Researcher: Which surface of the target does the binder cover? The target is an ASCH domain-containing protein from an unclassified Luteimonas, and the binder is a nanobody, numbered sequentially along its chain.

Target: MIPTLEFDNPIFHPGRNTTIRRGDRWHPVPQVRLRLRDGSLSPPTALETALKKFSDLSQSDIAFEHDPKCRSLAGLLREMQRIYPGFDPGEDITVCHFNV

Starting nanobody: QVKLQQSGGGLVQPGGSLRLSCAASESIEVVDNLGWYRQAPGNQRELVATIDSKRRTNYADSVKGRFTISRDNAKNTVYLQMNNLEPGDTAVYYCNLGREVARSPERHYWGQGTQVTVSS

Here is the predicted structure of the unmutated complex.
């Protein structure tokens, strides 16, 4: 069964999208189904993953983040810390890329 | 969204064994927060065991060496093997799945509960 990648606000731009996920659970996952805004699931969608420390992220890693607030390193860190109390920039995260 | 269907409880004598099952309606492959809790009458729900997506496990001290959590991602099922059961293990057992959602706190789904009764 192909895993479901879920978003609070599943609004995607055409082409490459990125989401940053805490830990290593998504690496490596070669395909996902996206939970769409209407509650339905996308067709199988290829997922490109890379495991990094948050502190090792570059701007190019997050340039296509689906959430505009997370397209800067400062904005992304703020969101990670909001969601995960105690999130440390030295933690592992997974950079996930997909195309829509 | 995620439905958790439990099975496998019942009445057993001290020293006996039971295996609990919890089947999920969606893939558990990437789920890191998957586990078993229990609640005896008059008590708070307490953690029994967890298993992450890499099959790393953690157990409450009261069950270490007697209980084993495992997962079968192909069947989307988590198990709790309970051996050498004691009367103190009598409780309703619940499976729990924490679903990651971007930009939101983890969503938690609970199974319906399975009674385990250890009595002579």
């Amino acid at each position: 069964m192909i895993p479901t990648l879920e978003f609070d606000n599943p609004i995607f731009h055409p082409g490459r999208n990125t989401t940053i996920r805490r830990g290593d659970r998504w690496h490596p996952v070669p395909q996902v189904r996206l939970r769409l805004r209407d509650g339905s699931l996308s067709p199988p969608t290829a997922l490109e993953t890379a495991l990094k420390k948050f502190s090792d992220l570059s701007q190019s890693d997050i340039a296509f983040e689906h959430d505009p607030k997370c397209r800067s390193l400062a904005g992304l860190l703020r969101e990670m810390q909001r969601i995960y109390p105690g999130f440390d920039p030295g933690e592992d995260i997974t950079v996930c890329h997909f195309n829509v | 969204q995620v439905k958790l269907q439990q099975s496998g409880g019942g009445l057993v004598q001290p020293g006996g064994s039971l295996r609990l099952s919890c089947a999920a309606s969606e893939s558990i492959e990437v789920v890191d927060n998957l586990g078993w809790y229990r609640q005896a009458p008059g008590n708070q729900r307490e953690l029994v065991a967890t298993i992450d997506s890499k099959r790393r496990t953690n157990y409450a001290d009261s069950v270490k060496g007697r209980f084993t959590i495992s997962r079968d991602n192909a069947k989307n099922t988590v198990y709790l093997q309970m051996n050498n059961l004691e009367p103190g293990d009598t409780a309703v057992y619940y499976c729990n799945l924490g679903r990651e959602v971007a930009r939101s706190p983890e969503r938690h789904y609970w199974g319906q509960g399975t009674q385990v009764t250890v009595s002579s």

Modeller: It covers the target's N-terminal stretch from M1 to D8, a patch around R21, R25 and W26, and an edge near D67 and R82. The binder's CDR1 lies against target M1, P3 and W26, while CDR3 runs along target E6 to D8. Structures and binding changes here are computed, not measured, with each outcome reflecting how a structure prediction model rates the interface.

Researcher: What does A102L do in CDR3?

Modeller: It scores level with the parent, the best design so far, and is not kept. Alanine packs on target F7 and makes backbone hydrogen bonds with target E6 and D8. Leucine keeps F7 and reaches target I83, but those bonds and several salt bridges elsewhere disappear, perhaps cancelling the benefit.

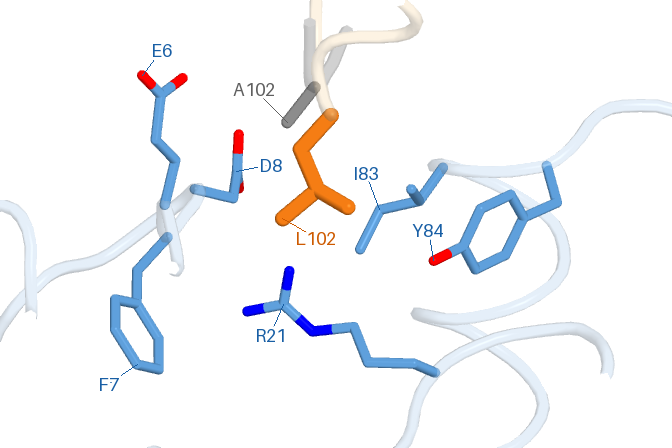
A102L near target F7 and I83, with the old binder laid onto the new pose, the old side chain gray, the new one orange and target residues blue. Dashes in these pictures mark polar contacts in a single prediction; only those that persist from model to model count as bonds in the text.

Researcher: And E100A, in the same loop?

Modeller: There is no clear predicted change, so the parent stays. Glutamate forms salt bridges with target R21 and R25 and hydrogen bonds with target W26 and Y84, whereas alanine only grazes R25. New contacts from binder V30 and S53 to R25 may compensate.

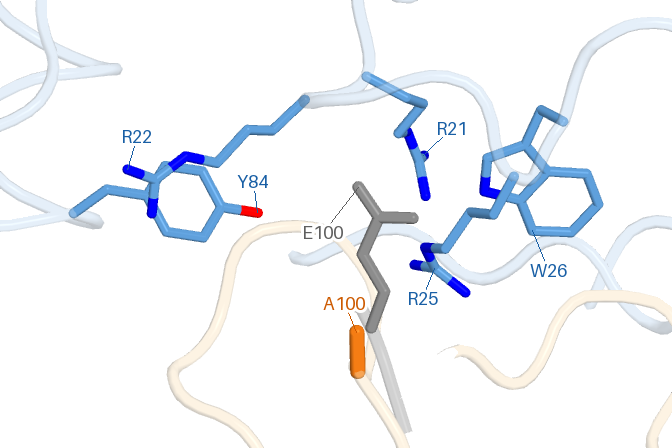
E100A with target R21, R25, W26 and Y84.

Researcher: How does S27N fare in CDR1?

Modeller: It scores about the same and is set aside. Serine rests on target M1. Asparagine adds a hydrogen bond to that residue's backbone and touches target P3, but contacts slip elsewhere, including binder E26's salt bridge with target R35.

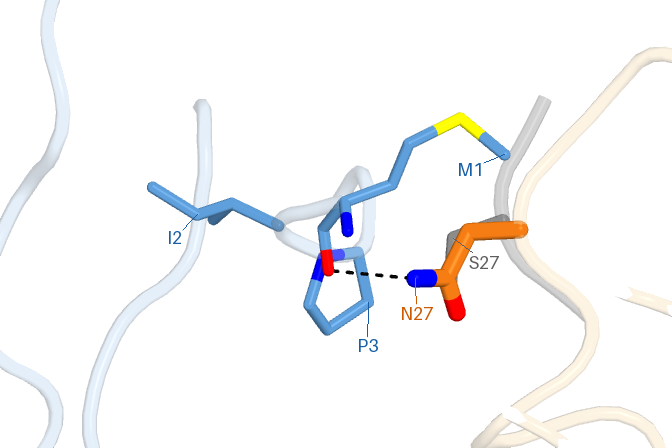
S27N beside target M1, I2 and P3.

Researcher: What about V30E, further along CDR1?

Modeller: That is a predicted loss. Valine sits against target P3 and W26, while the glutamate variant has no reliable pose. A longer, charged side chain plausibly fits poorly against those rings.

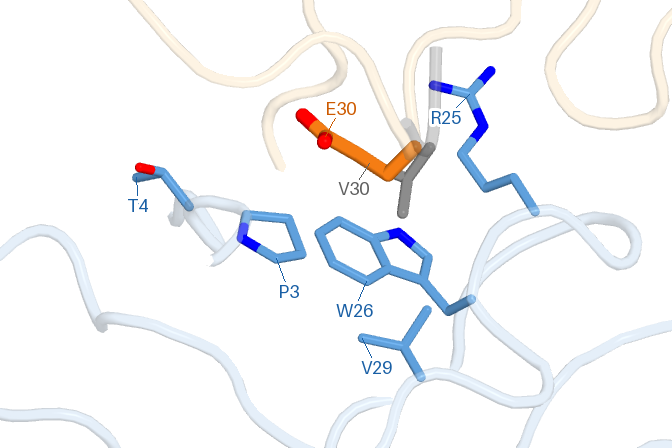
V30E with target P3, R25, W26 and V29.

Researcher: What happens with A102D?

Modeller: It scores above the parent and takes its place. Aspartate still packs on target F7, and its hydrogen bonds go to target H66 and the backbone of D8, where alanine's went to the E6 and D8 backbone. Binder S104 also gains a bond to D8. The site seems to accommodate a short polar group well.

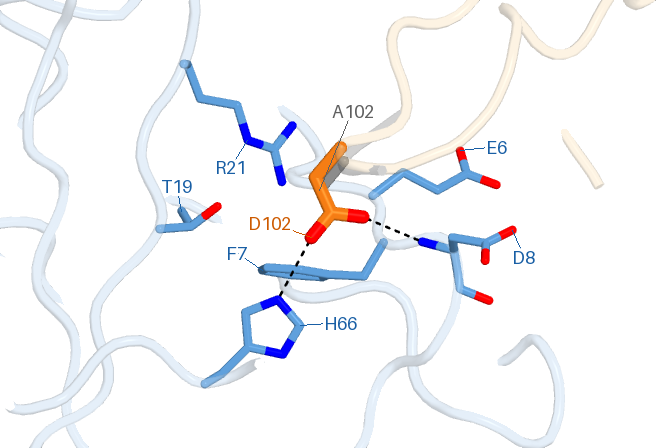
A102D among target E6, F7, D8 and H66.

Researcher: On that parent, what does E100D do?

Modeller: It brings a predicted gain and is carried forward. In this parent, glutamate pairs with target R25 and hydrogen-bonds to target W26. Aspartate, one carbon shorter, keeps the W26 bond, packs on R25 and pairs with target R21 instead. Binder D102 also picks up target T19, so the shorter acid may seat the whole loop better.

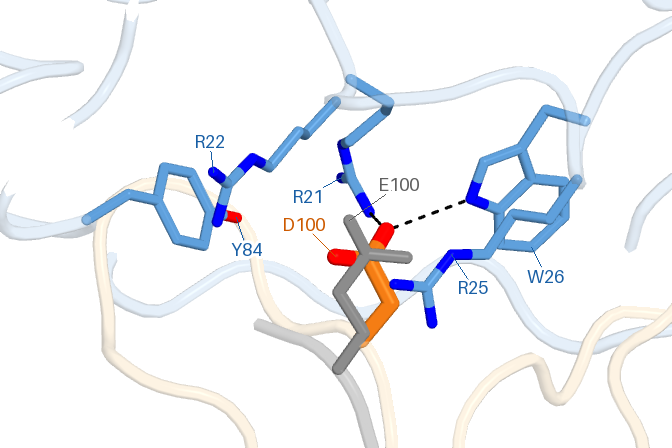
E100D with target R21, R25 and W26.

Researcher: And V30S in CDR1?

Modeller: This variant scores above the parent and replaces it. Serine gives up valine's contact with target P3, stays against target W26 and hydrogen-bonds to the backbone of target R25. Binder S27 now covers P3. A small hydroxyl side chain probably suits a spot so close to the target's main chain.

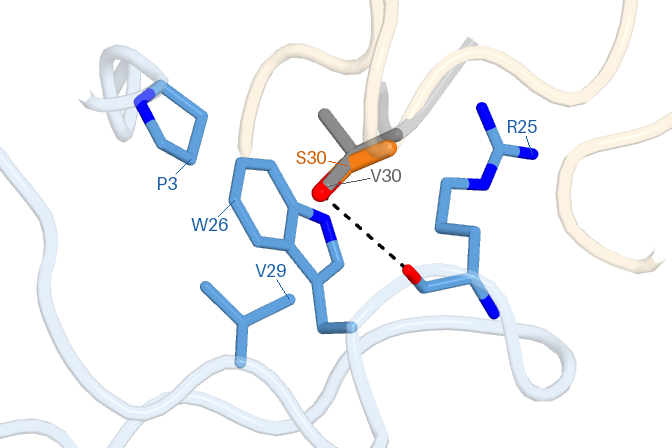
V30S near target P3, R25 and W26.

Researcher: With those substitutions in place, how does D100A do?

Modeller: It scores far below the parent. Alanine cannot supply aspartate's salt bridge to target R21 or its side-chain hydrogen bonding near target W26, and no dependable pose emerges. Since alanine was tolerated here in the starting design, reliance on this position seems to depend on the surrounding substitutions.

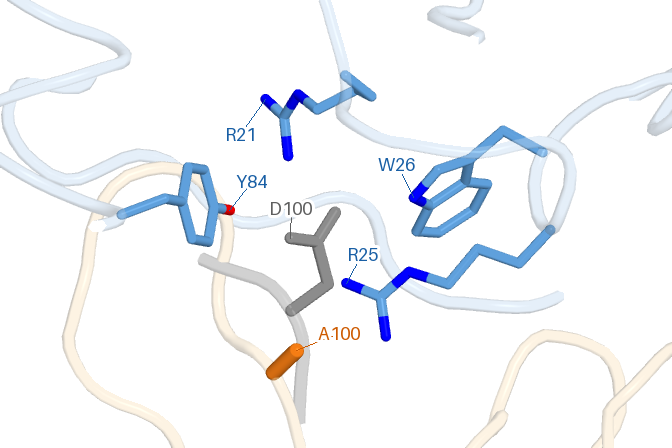
D100A with target R21, R25, W26 and Y84.

Researcher: What about D100E?

Modeller: It gives a predicted loss, so aspartate stays. Glutamate retains the contacts with target R21, R25 and W26, but binder D102 loses its bond to target T19 while binder S104 regains one to target D8. With the charge unchanged, the extra length may be nudging the neighbouring residues.

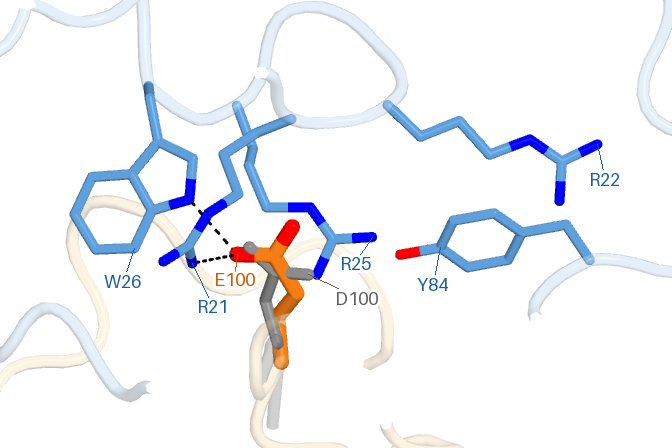
D100E beside target R21, R25 and W26.

Researcher: And D100G?

Modeller: The predicted loss is large, and the binder cannot be placed with confidence. Glycine leaves no side chain to meet target R21, R25 and W26, and it may also loosen the loop.

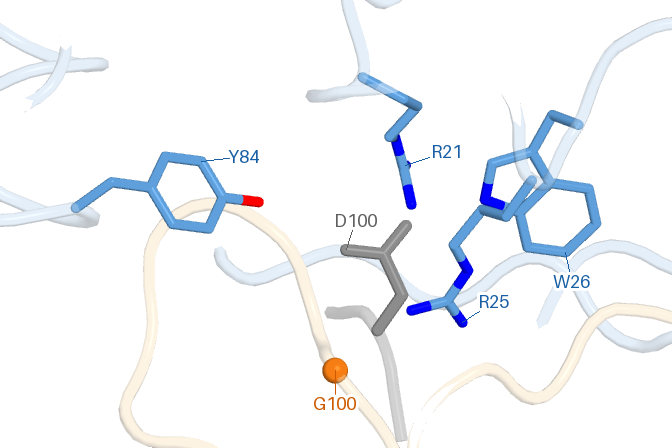
D100G with target R21, R25, W26 and Y84.

Researcher: What does S104Y do, later in CDR3?

Modeller: It scores well below the parent. Serine only brushes target D8, I83 and Y84, while tyrosine packs on D8. The contacts do not explain so large a drop, though the ring may be awkward to accommodate.

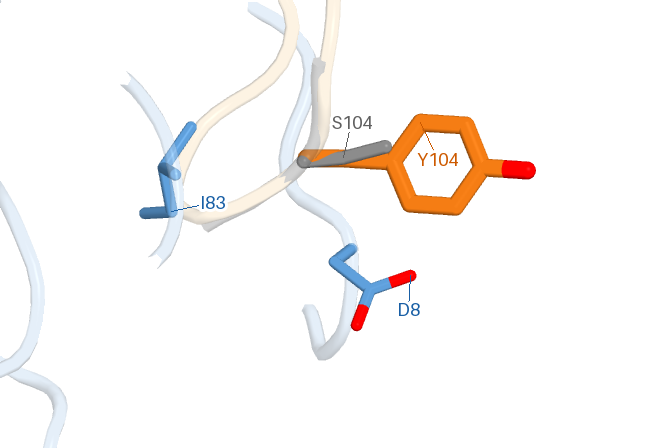
S104Y near target D8 and I83.

Researcher: How about S30Y in CDR1?

Modeller: A large predicted loss follows. Tyrosine lies on target P3 and V29, abandoning serine's packing on target W26 and its bond to the R25 backbone. Binder S53 also leaves R25. The ring appears too big for the space serine occupies.

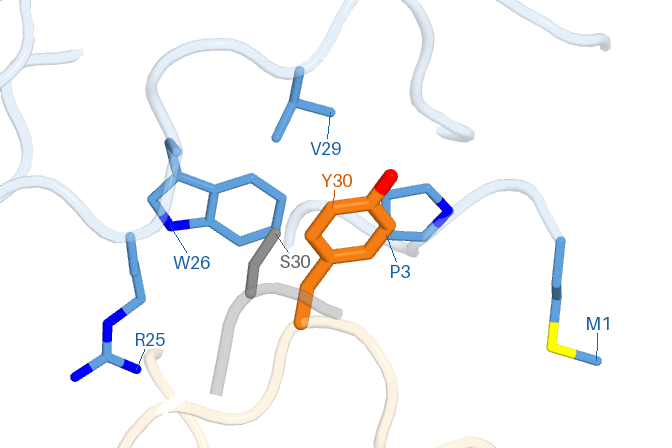
S30Y with target P3, R25, W26 and V29.

Researcher: And next door, E29D?

Modeller: The prediction is essentially unchanged, and the parent stands. Glutamate skims target M1, P3 and V29, and aspartate skims only M1. Neither acid has a firm partner, which may be why length matters little.

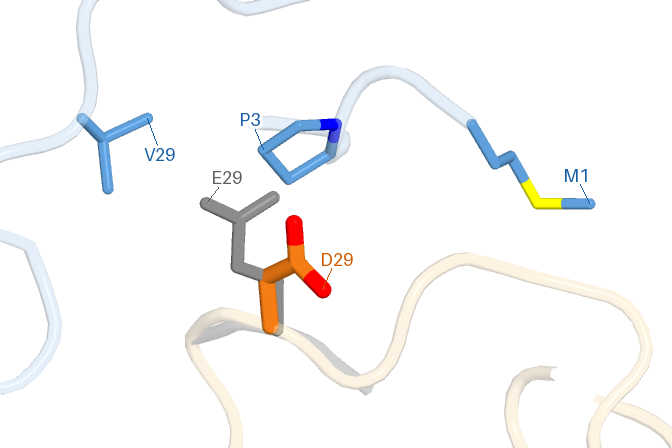
E29D near target M1, P3 and V29.

Researcher: What comes of D102S?

Modeller: It scores on a par with the parent, which keeps aspartate. Serine preserves the backbone bonds with target E6 and D8 and the packing on F7. It loses the bonds to target T19 and H66 and the salt bridge aspartate now makes with target R21, but also removes a negative charge near target E65. A small polar residue seems sufficient, charged or not.

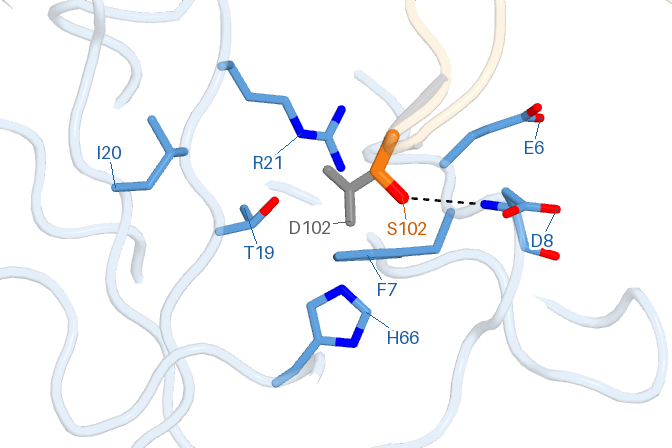
D102S among target E6, F7, D8, T19, R21 and H66.

Researcher: What does E26I do at the start of CDR1?

Modeller: It scores below the parent. Glutamate forms a salt bridge with target R35, though it also lies near the like-charged target E6. Isoleucine hardly reaches target M1, and binder framework residue N76 loses its contact there. The variant probably gives up a useful charge pair for almost no packing.

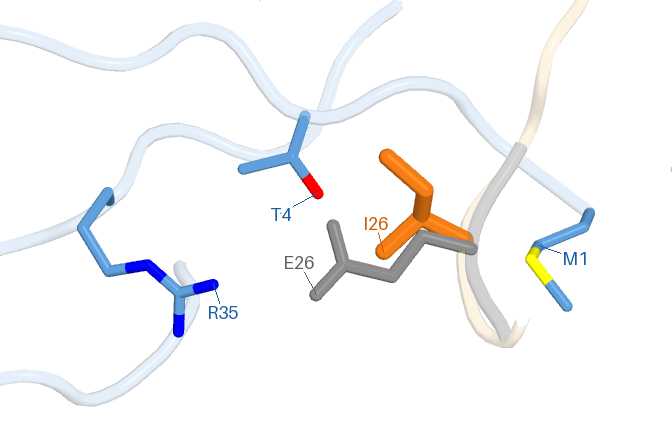
E26I with target M1, T4 and R35.

Researcher: And R103P in CDR3?

Modeller: That is a large predicted loss, with no trustworthy pose. In the parent, arginine pairs with target E65 and packs on target C70 and I83. Proline lacks that reach and charge, and it constrains the backbone right beside binder D102.

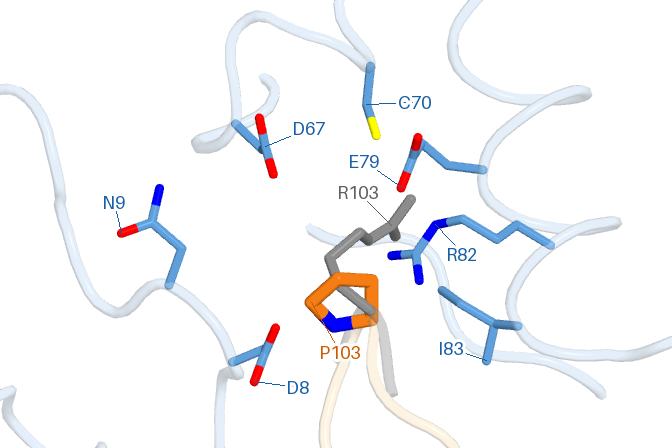
R103P near target D67, C70 and I83.

Researcher: How does S30R fare?

Modeller: It falls far below the parent, and its pose is uncertain. Serine's place against target W26 and the R25 backbone is probably too tight for arginine, which would also bring positive charge toward R25. Glutamate and tyrosine lost ground here too, pointing to size as the shared problem.

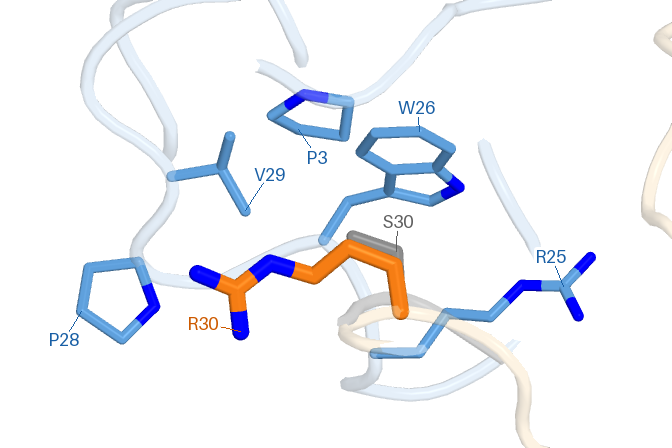
S30R with target P3, R25, W26 and V29.

Researcher: What about R103D?

Modeller: The predicted loss is large, and no convincing pose results. Aspartate is short for arginine's packing on target C70 and I83, and it would bring negative charge toward target E65 and D67. As with proline, both length and positive charge are gone, so their roles cannot be separated.

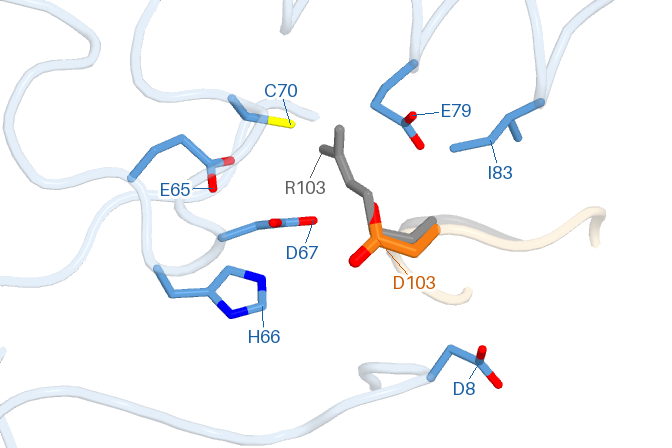
R103D with target E65, D67, C70 and I83.

Researcher: And R99Q, earlier in CDR3?

Modeller: It scores above the parent and is kept. Arginine packs on target E6 and forms a salt bridge with it, but sits close to target R35. Glutamine keeps the packing without the positive charge, and binder R107 takes up the salt bridge to E6. Relief of repulsion from R35 is a plausible reason.

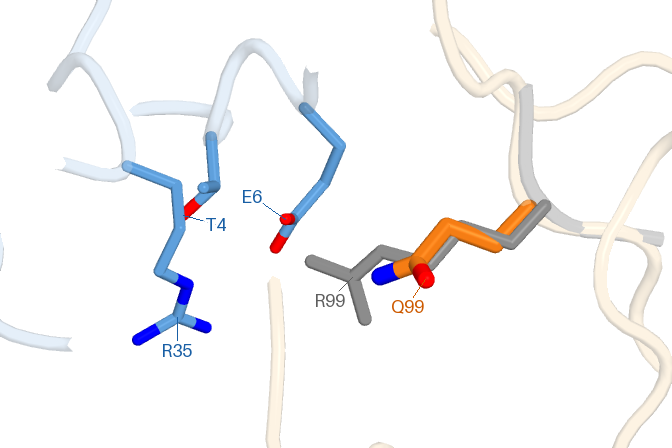
R99Q beside target T4, E6 and R35.

Researcher: Which design comes out best overall?

Modeller: The one combining V30S, R99Q, E100D and A102D. It scores far above the start and has a confidently predicted interface.

Final nanobody: QVKLQQSGGGLVQPGGSLRLSCAASESIESVDNLGWYRQAPGNQRELVATIDSKRRTNYADSVKGRFTISRDNAKNTVYLQMNNLEPGDTAVYYCNLGQDVDRSPERHYWGQGTQVTVSS

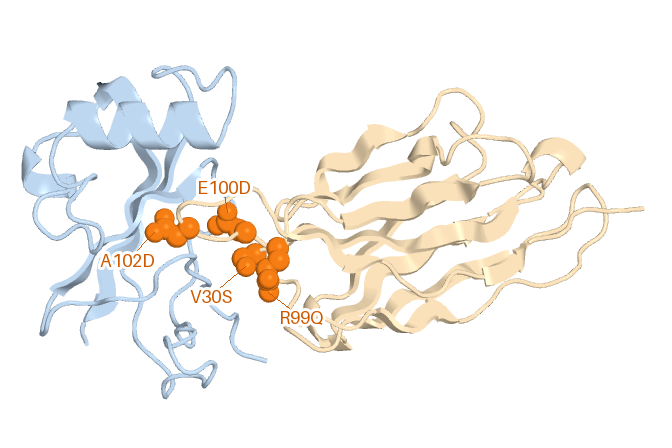
The whole final complex, with the target pale blue, the binder pale orange and the side chains that differ from the start as orange spheres.

Researcher: So what does this target want from a binder?

Modeller: The predictions favor a CDR3 that lies along target E6 to D8, with a small polar residue, aspartate or serine, at binder position 102. In that setting, position 100 is best as aspartate, facing target R21, R25 and W26. Binder position 103 favors arginine, whose long side chain reaches target C70 and I83 beside an acidic patch. Position 99 does better with neutral glutamine near target R35, leaving binder R107 to pair with target E6.

In CDR1, the predictions favor serine at position 30 against target W26, and glutamate at 26 opposite target R35. Binder positions 27 and 29 tolerate the modest changes tried. The changes to avoid are long or bulky side chains at 30, tyrosine at 104, proline or aspartate at 103, isoleucine at 26, and lengthening or removing the aspartate at 100 once the other substitutions are in place.